A protein surface that mixes opposite charges with exposed hydrocarbon poses a chemical problem: a partner must cover the nonpolar groups without stranding the charges away from water. This site on an ADP-ribosyltransferase from Weissella was such a surface. The target's strands displayed Ala102 and Leu111 among Lys99, Asp104 and Lys115, and a nearby helix carried Gln52, Glu53 and Lys56.

Target sequence: MIDSSFKKFKNPKTTTVWRGLSTDGFDAGLKGKLKVGATYIDKGYMSATFDQEIAKKYATGIVLQITLPKGKSTGAYIGNLSDWKIEKEYLIKHGSQFKVTAVDDLGDNKLVSLKYVK

Starting antibody Fv: VH: EVQLVESGGGLVQPGGSLRLSCVASGLDLDTLYMSWVRQAPGKGLEWVSAINPDDDDTYYSDSVKGRFTISRDSSMNTLYLQMDSLRVEDTAVYFCARTLRSFSPRGSGPPSFIFYWGQGTLVTVSS VL: QSVVTQPPSVSAAPGQKVTISCSGGSFDPDSVFISWYQQLPGTAPKLLIYDNNKRPSGIPDRFSGSKSGTSATLDITGLQTGDEADYYCGTVDKNSNQLVFGGGTKLTVL

A model of the two together, with the target as the first chain:
Amino acid sequence: MIDSSFKKFKNPKTTTVWRGLSTDGFDAGLKGKLKVGATYIDKGYMSATFDQEIAKKYATGIVLQITLPKGKSTGAYIGNLSDWKIEKEYLIKHGSQFKVTAVDDLGDNKLVSLKYVK
Amino acid sequence: EVQLVESGGGLVQPGGSLRLSCVASGLDLDTLYMSWVRQAPGKGLEWVSAINPDDDDTYYSDSVKGRFTISRDSSMNTLYLQMDSLRVEDTAVYFCARTLRSFSPRGSGPPSFIFYWGQGTLVTVSS
Amino acid sequence: QSVVTQPPSVSAAPGQKVTISCSGGSFDPDSVFISWYQQLPGTAPKLLIYDNNKRPSGIPDRFSGSKSGTSATLDITGLQTGDEADYYCGTVDKNSNQLVFGGGTKLTVL
Repeated sequence: MIDSSFKKFKNPKTTTVWRGLSTDGFDAGLKGKLKVGATYIDKGYMSATFDQEIAKKYATGIVLQITLPKGKSTGAYIGNLSDWKIEKEYLIKHGSQFKVTAVDDLGDNKLVSLKYVK
Repeated sequence: EVQLVESGGGLVQPGGSLRLSCVASGLDLDTLYMSWVRQAPGKGLEWVSAINPDDDDTYYSDSVKGRFTISRDSSMNTLYLQMDSLRVEDTAVYFCARTLRSFSPRGSGPPSFIFYWGQGTLVTVSS
Repeated sequence: QSVVTQPPSVSAAPGQKVTISCSGGSFDPDSVFISWYQQLPGTAPKLLIYDNNKRPSGIPDRFSGSKSGTSATLDITGLQTGDEADYYCGTVDKNSNQLVFGGGTKLTVL
């Protein structure tokens, strides 16, 4: 699968990545109601970025702040698979499980903070 | 609803120590941006310290660096400010703060605005 | 110390508009984000505006922010007696990479 196409590597430090999406797109991965402690799982590969500008540009209801743990293999930096080595994308492994740590209503979008679980 | 409730303020002599606590509800402090901000009586706001979701990144204003230590205990959902070698000029109301990052071209760096404030706890440093 | 300047006070009558300015040497157009806070007497500050002109949920649209050149402004229209408070701008100082606040502006509603 696509995971086998990427170099396996462990995060050298706790890493924050960002993702913008629609409320409907986010709700599809949400287990239960949106609240702190809720479980979020995206069955597909989750495209994220190190650049908040890009995440905000694609947001139509939700901005995700995603914290990925030091020393774990949670995905891959896309620059290793593209023609451009300056790509700011990170592809999170499919089926990754997260816990909601905060929900902040910023007006235009909700900012949902996620902590990686497994 | 998010609440941040500070405690641990009081009267202390110069050179003394206090530890402030901030218990959060409606947030899981683990991996969030948090700060302490203070306000001396009759004065404006002064940022004191921040802790980032990254493993060990802590930040301090020059006025407190080397004397104050920010930390958190995720199991107790509590933010701390250890204040050592206190001075009269540290007298202030201390606010626990949930901070967020502004939109930034670099995509990294310290939090840039405060979304939630606690009610504050008064620290008085006096002989 | 704050490198960000605000007028010490402004005043206007109920129903009127006020503009509170915020200026500093770090206010380059694309690299500085301004936040605004209201502090009612005896209370903690409250966020009104973030990222120059954005309102979090619950802040009425009679509060608006903008940034131009070397300054930023908070506009408050339809003034109410409950708006009487201190107002602070905040930003990240480019040199120290630390959050700094303006000195504050006392709004009196006459």

Residues are numbered sequentially along each chain, and antibody residues are labelled heavy or light. All structures and binding outcomes here were computed, and none was measured. Each mutant was made from, and compared with, the best design so far, called the template.

The first mutant changed heavy glycine 26 to threonine, aspartate 54 to leucine, arginine 98 to leucine and phenylalanine 103 to asparagine. Predicted binding was far weaker, and the antibody could not be placed reliably. In the template, heavy Arg98 formed a salt bridge with target Asp104, and heavy Phe103 lay against the helix. Losing these probably mattered more than changing the two peripheral residues.

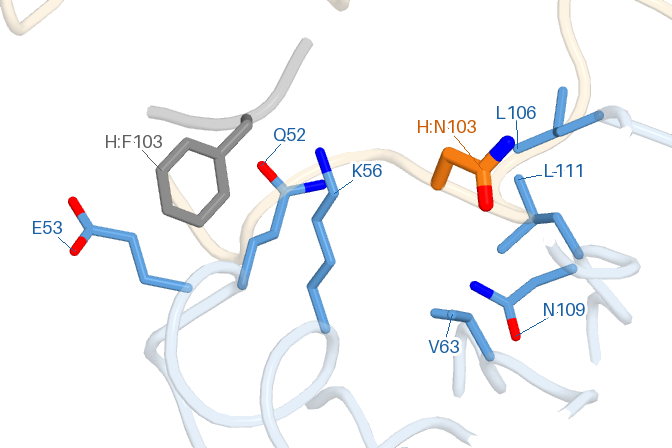
Heavy phenylalanine 103 (gray) to asparagine (orange), overlaid on the template's pose, with target residues including Gln52, Glu53 and Lys56 in blue. Here and below, any dashes link polar atoms that lie close in one sampled model; the text counts only contacts that most of the models share.

Changing heavy leucine 27 to methionine and leucine 32 to phenylalanine was predicted to impair binding severely. Both leucines had rested on target Ala102, and the mutant had no dependable binding geometry. Longer or bulkier side chains may have fitted poorly around that alanine.

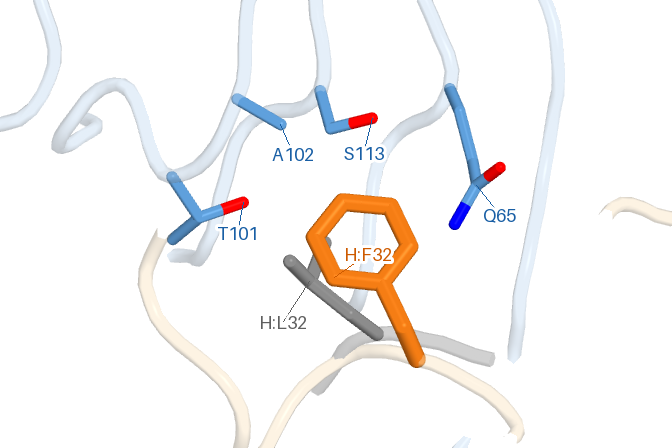
Heavy leucine 32 to phenylalanine, near target Gln65, Thr101, Ala102 and Ser113.

The next mutant combined heavy leucine 27 to proline, aspartate 30 to asparagine and proline 105 to leucine with light arginine 55 to leucine. Predicted binding was about the same, and the template was retained. Heavy Pro27 still covered target Ala102, but neutral heavy Asn30 gave up the salt bridge to target Lys115. New contacts, including a backbone hydrogen bond from heavy Ser102 to target Gln52, may have compensated.

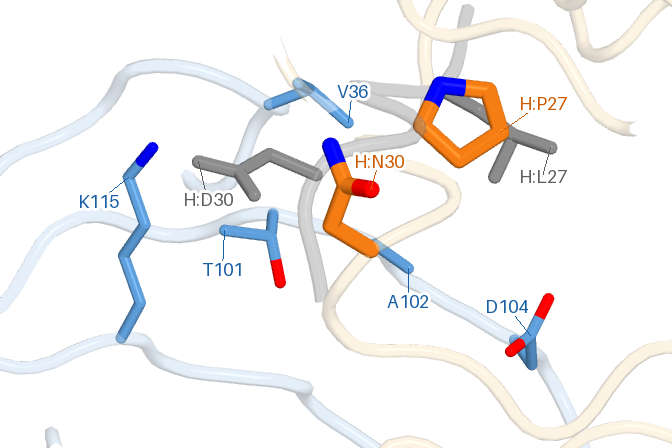
Heavy leucine 27 to proline and aspartate 30 to asparagine, near target Ala102 and Lys115.

With heavy proline 105 to lysine and phenylalanine 115 to lysine, predicted binding was weaker. Heavy Phe115 had touched target Asp104 and Leu106, whereas its replacement kept only the leucine contact and formed no salt bridge. Heavy Leu100 also lost target Leu111. Placing a positive charge near an acid did not guarantee that they would pair.

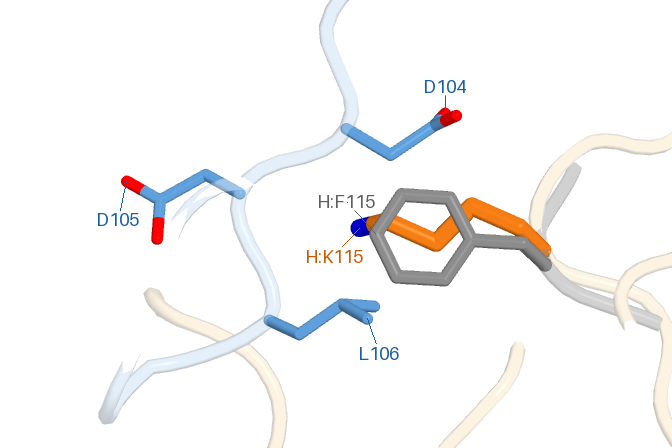
Heavy phenylalanine 115 to lysine, beside target Asp104, Asp105 and Leu106.

Changing heavy proline 105 to leucine and phenylalanine 115 to threonine was predicted to improve binding, and this mutant became the template. Heavy Thr115 made a hydrogen bond to target Asp104, plausibly suiting the carboxylate better than an aromatic ring had. Heavy Leu105 only grazed target Gln52, while heavy Leu32 and Phe103 gained packing against target Thr101 and Val63, respectively. Neither mutation was tested alone.

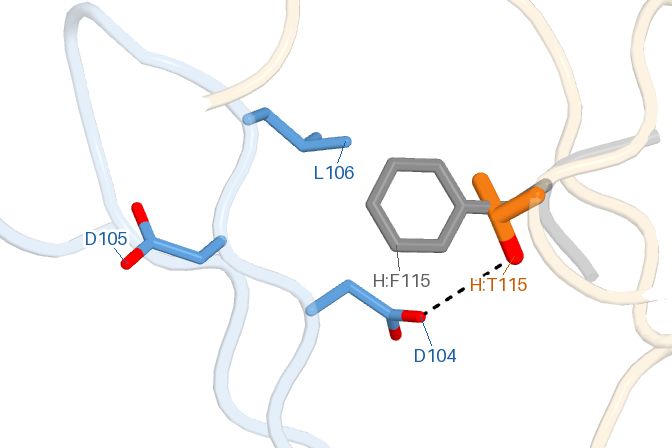
Heavy phenylalanine 115 to threonine, beside target Asp104, Asp105 and Leu106.

On this template, heavy arginine 106 to glycine with threonine 115 to glutamate was predicted to impair binding. The hydrogen bond to target Asp104 gave way to two neighbouring negative charges, which probably repelled each other. Heavy Arg106 had made little contact, although glycine could have loosened its loop.

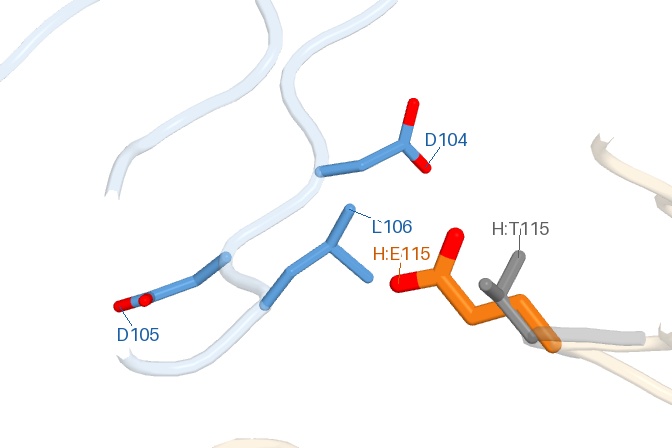
Heavy threonine 115 to glutamate, beside target Asp104, Asp105 and Leu106.

Heavy leucine 32 to glutamine and aspartate 55 to histidine together gave weaker predicted binding. Heavy Gln32 traded packing on target Thr101 and Ala102 for a hydrogen bond to target Ser113, while heavy His55 lost the aspartate's hydrogen bonds to target Thr14. The new polar contacts apparently did not repay those losses.

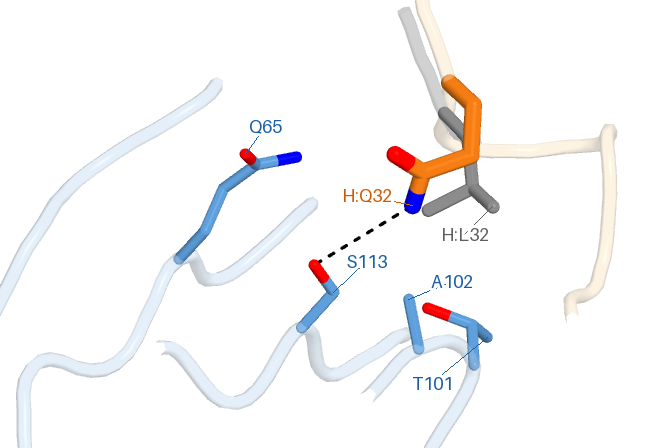
Heavy leucine 32 to glutamine, near target Thr101, Ala102 and Ser113.

Heavy aspartate 28 to glutamate, paired with light aspartate 28 to asparagine, left predicted binding essentially unchanged and was not kept. Heavy Glu28 preserved the salt bridge to target Lys99 and the backbone hydrogen bond to target Thr101. It reached target Val36 but lost target Lys115, seemingly an even exchange. Light residue 28 had no stable contact in either form.

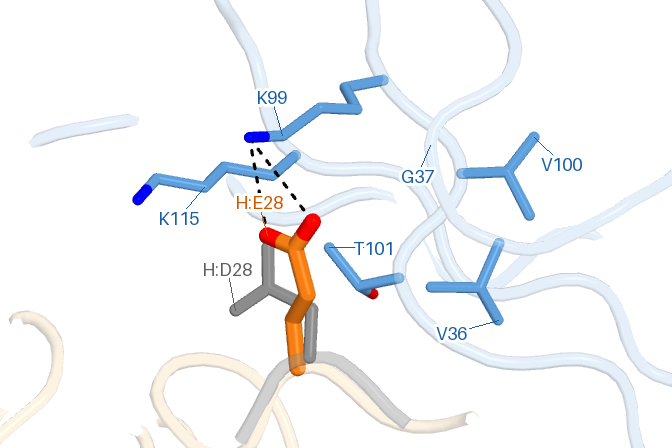
Heavy aspartate 28 to glutamate, near target Val36, Lys99, Thr101 and Lys115.

After heavy leucine 100 to isoleucine and arginine 101 to lysine, predicted binding was again similar, so the template stood. Heavy Ile100 kept target Asp104 and Leu111 but no longer reached target Leu106, and heavy Lys101 merely brushed target Gln52. Light Asp51 regained a salt bridge to target Lys56. Both mutations conserved side-chain character, which may explain their tolerance.

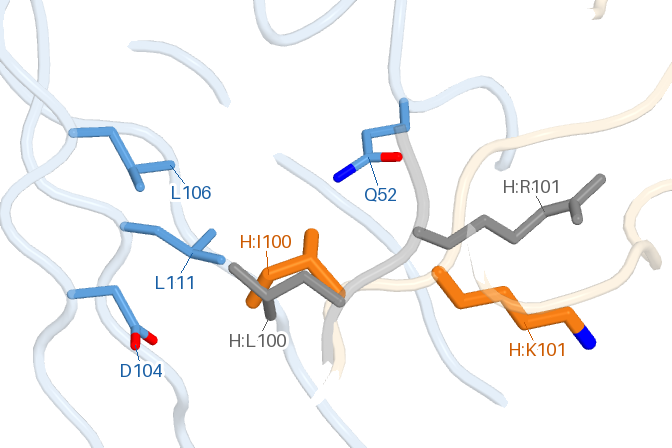
Heavy leucine 100 to isoleucine and arginine 101 to lysine, near target Gln52, Asp104, Leu106 and Leu111.

Another mutant carried heavy serine 104 to threonine, leucine 105 to glycine and threonine 115 to arginine, plus light valine 32 to proline. Its predicted binding was weaker. Heavy Arg115 bonded to the backbone of target Asp105, abandoning the threonine's bond to target Asp104. The other mutated positions made little or no contact, but glycine and proline could have altered loop shape.

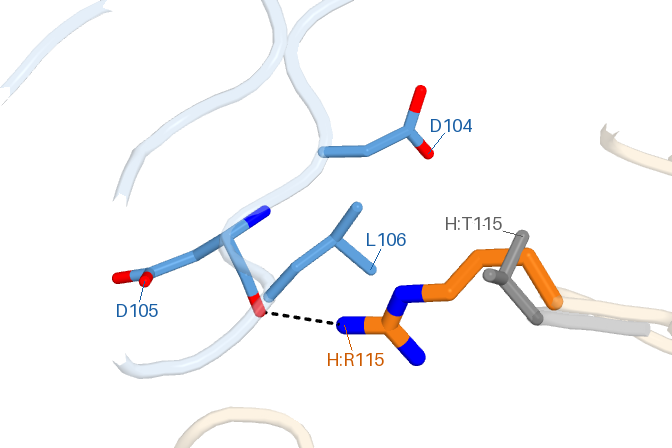
Heavy threonine 115 to arginine, beside target Asp104, Asp105 and Leu106.

Heavy aspartate 28 to isoleucine, aspartate 30 to glutamate, phenylalanine 103 to lysine and serine 104 to aspartate were together predicted to improve binding, and all four entered the template. Heavy Ile28 gave up salt bridges but lay against target Val36, Lys99 and Thr101, keeping the backbone hydrogen bond. A lysine's hydrocarbon stem can serve as a packing surface. Heavy Glu30 maintained the salt bridge to target Lys115.

At the helix, heavy Lys103 lost the phenylalanine's broad packing, but heavy Asp104 settled against target Trp18 and Gln52, bonding to the latter backbone to backbone. Heavy Ser102 gained a backbone hydrogen bond to target Lys56. The benefit could have come from either loop or both.

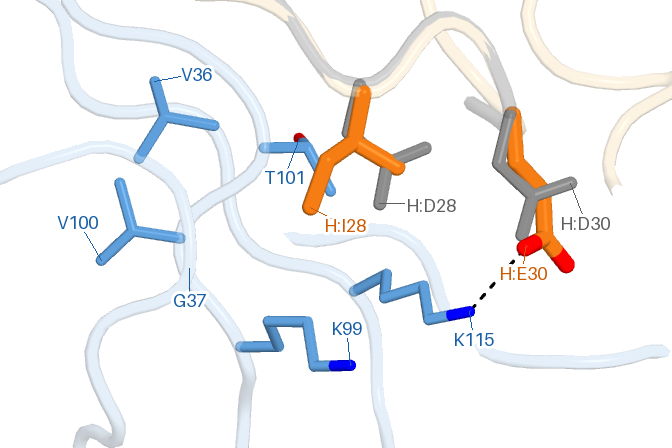
Heavy aspartate 28 to isoleucine and aspartate 30 to glutamate, near target Val36, Lys99, Thr101 and Lys115.

With heavy serine 102 to glycine and light phenylalanine 33 to lysine, predicted binding was weaker. Heavy Gly102 lost the bond to target Lys56, and heavy Asp104 lost its backbone bond to target Gln52, while light Lys33 scarcely reached target Glu53. Glycine's flexibility may have unsettled the loop, since even backbone contacts depend on which side chains are present.

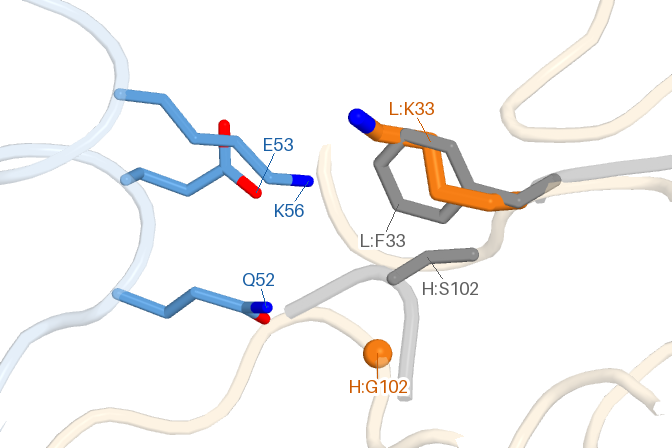
Heavy serine 102 to glycine and light phenylalanine 33 to lysine, near target Gln52, Glu53 and Lys56.

Changing heavy threonine 31 to leucine and tyrosine 33 to arginine made little difference to predicted binding, and neither was adopted. Heavy Leu31 still met target Thr67, whereas heavy Arg33 lost the tyrosine's contact with target Gln65. New hydrogen bonds elsewhere, to target Thr16, Gln52 and Val103, may have offset this.

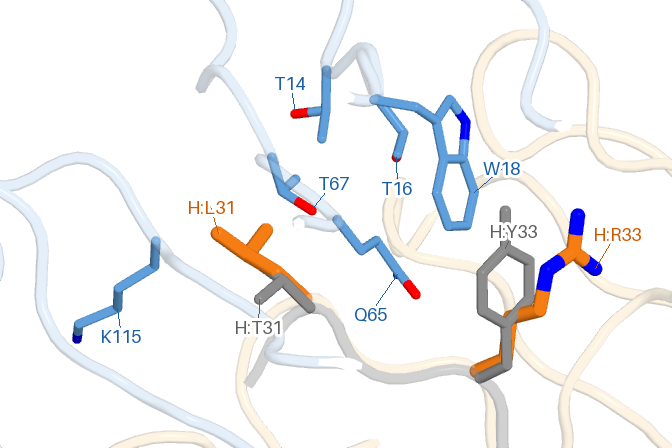
Heavy threonine 31 to leucine and tyrosine 33 to arginine, near target Gln65 and Thr67.

Heavy isoleucine 28 to valine and leucine 100 to glycine were then combined with light tyrosine 50 to arginine and serine 57 to alanine. Predicted binding was far weaker, and no trustworthy complex emerged. In the template, heavy Leu100 and light Tyr50 both covered target Leu106, and light Ser57 bonded to target Asp105. Stripping this patch was probably more damaging than shortening heavy Ile28, though the effects were not separated.

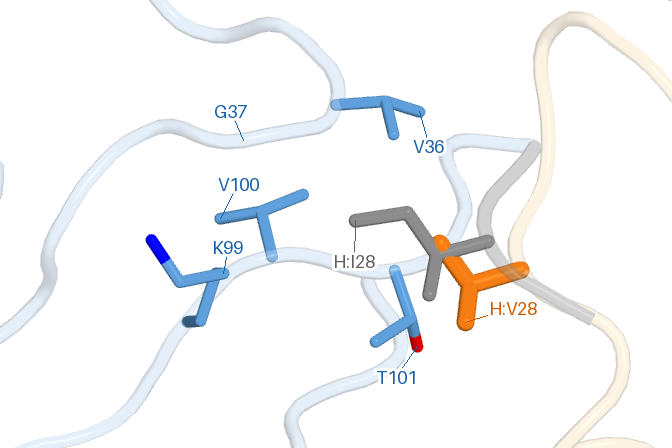
Heavy isoleucine 28 to valine, near target Val36, Lys99 and Thr101.

Heavy leucine 27 to phenylalanine with leucine 105 to glycine was predicted to impair binding greatly. Heavy Phe27 still touched target Ala102, but heavy Gly105 largely lost contact with target Asp51. Hydrogen bonds from heavy Arg98 to target Ser113 and from heavy Asp104 to target Gln52 also disappeared. Added bulk and flexibility may have shifted the loops, but the contacts did not fully explain so large an effect.

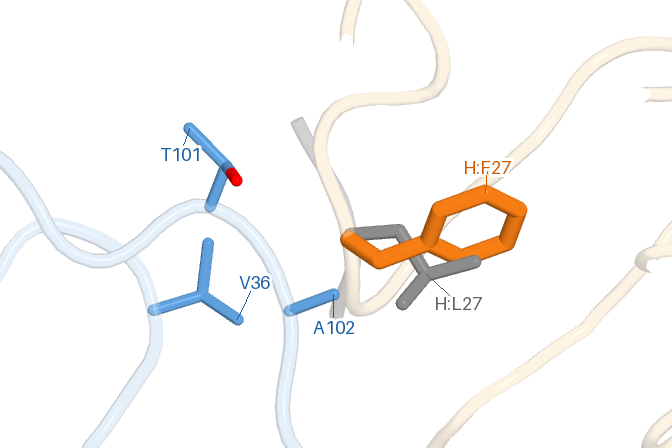
Heavy leucine 27 to phenylalanine, near target Val36, Thr101 and Ala102.

A mutant with heavy isoleucine 28 to aspartate, threonine 31 to serine, leucine 105 to proline and threonine 115 to arginine had weaker predicted binding. Heavy Asp28 exchanged packing on target Val36 and Lys99 for a salt bridge to target Lys115, and heavy Ser31 kept target Thr67. Heavy Pro105 left target Asp51, and heavy Arg115 lost the hydrogen bond to target Asp104. Extra charge pairing apparently could not replace the lost fit.

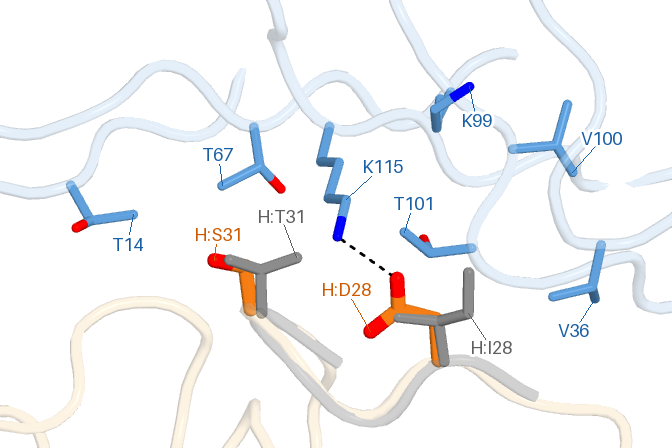
Heavy isoleucine 28 to aspartate and threonine 31 to serine, near target Val36, Thr67, Lys99 and Lys115.

The best design overall was therefore the eleventh mutant, which differed from the start by heavy Ile28, Glu30, Lys103, Asp104, Leu105 and Thr115.

Its sequence: VH: EVQLVESGGGLVQPGGSLRLSCVASGLILETLYMSWVRQAPGKGLEWVSAINPDDDDTYYSDSVKGRFTISRDSSMNTLYLQMDSLRVEDTAVYFCARTLRSKDLRGSGPPSFITYWGQGTLVTVSS VL: QSVVTQPPSVSAAPGQKVTISCSGGSFDPDSVFISWYQQLPGTAPKLLIYDNNKRPSGIPDRFSGSKSGTSATLDITGLQTGDEADYYCGTVDKNSNQLVFGGGTKLTVL

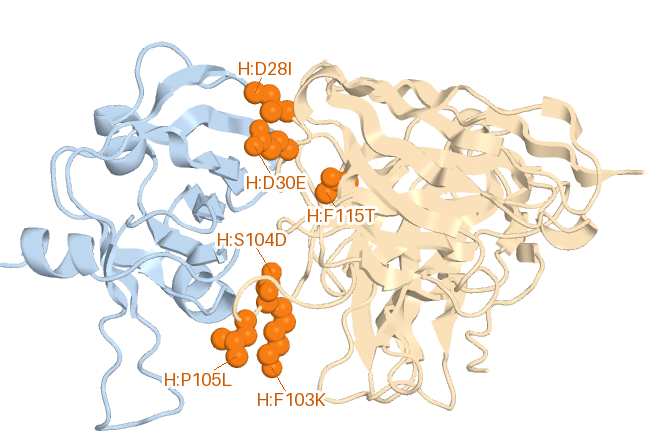
The final complex, with the target pale blue, the antibody pale orange and side chains that differ from the start as orange spheres.

Along the target's strands, the predictions favored moderately sized aliphatic side chains: heavy Leu27 and Leu32 on target Ala102, heavy Ile28 across target Val36 and Lys99, and leucine or isoleucine at heavy 100 over target Leu111. They favored heavy Arg98 and the small, neutral heavy Thr115 as partners for target Asp104, with light Tyr50 and Ser57 holding target Leu106 and Asp105. An acid at heavy 30 paired with target Lys115, although it appeared dispensable. At the helix, the preferred loop made backbone hydrogen bonds through heavy Ser102 and Asp104.

The predictions disfavored mutants with either charge at heavy 115, aromatic bulk at heavy 27 or 32, glutamine at heavy 32, or glycine at heavy 100, 102, 105 or 106. Because every mutant carried several mutations, each of these preferences remained an inference from combinations.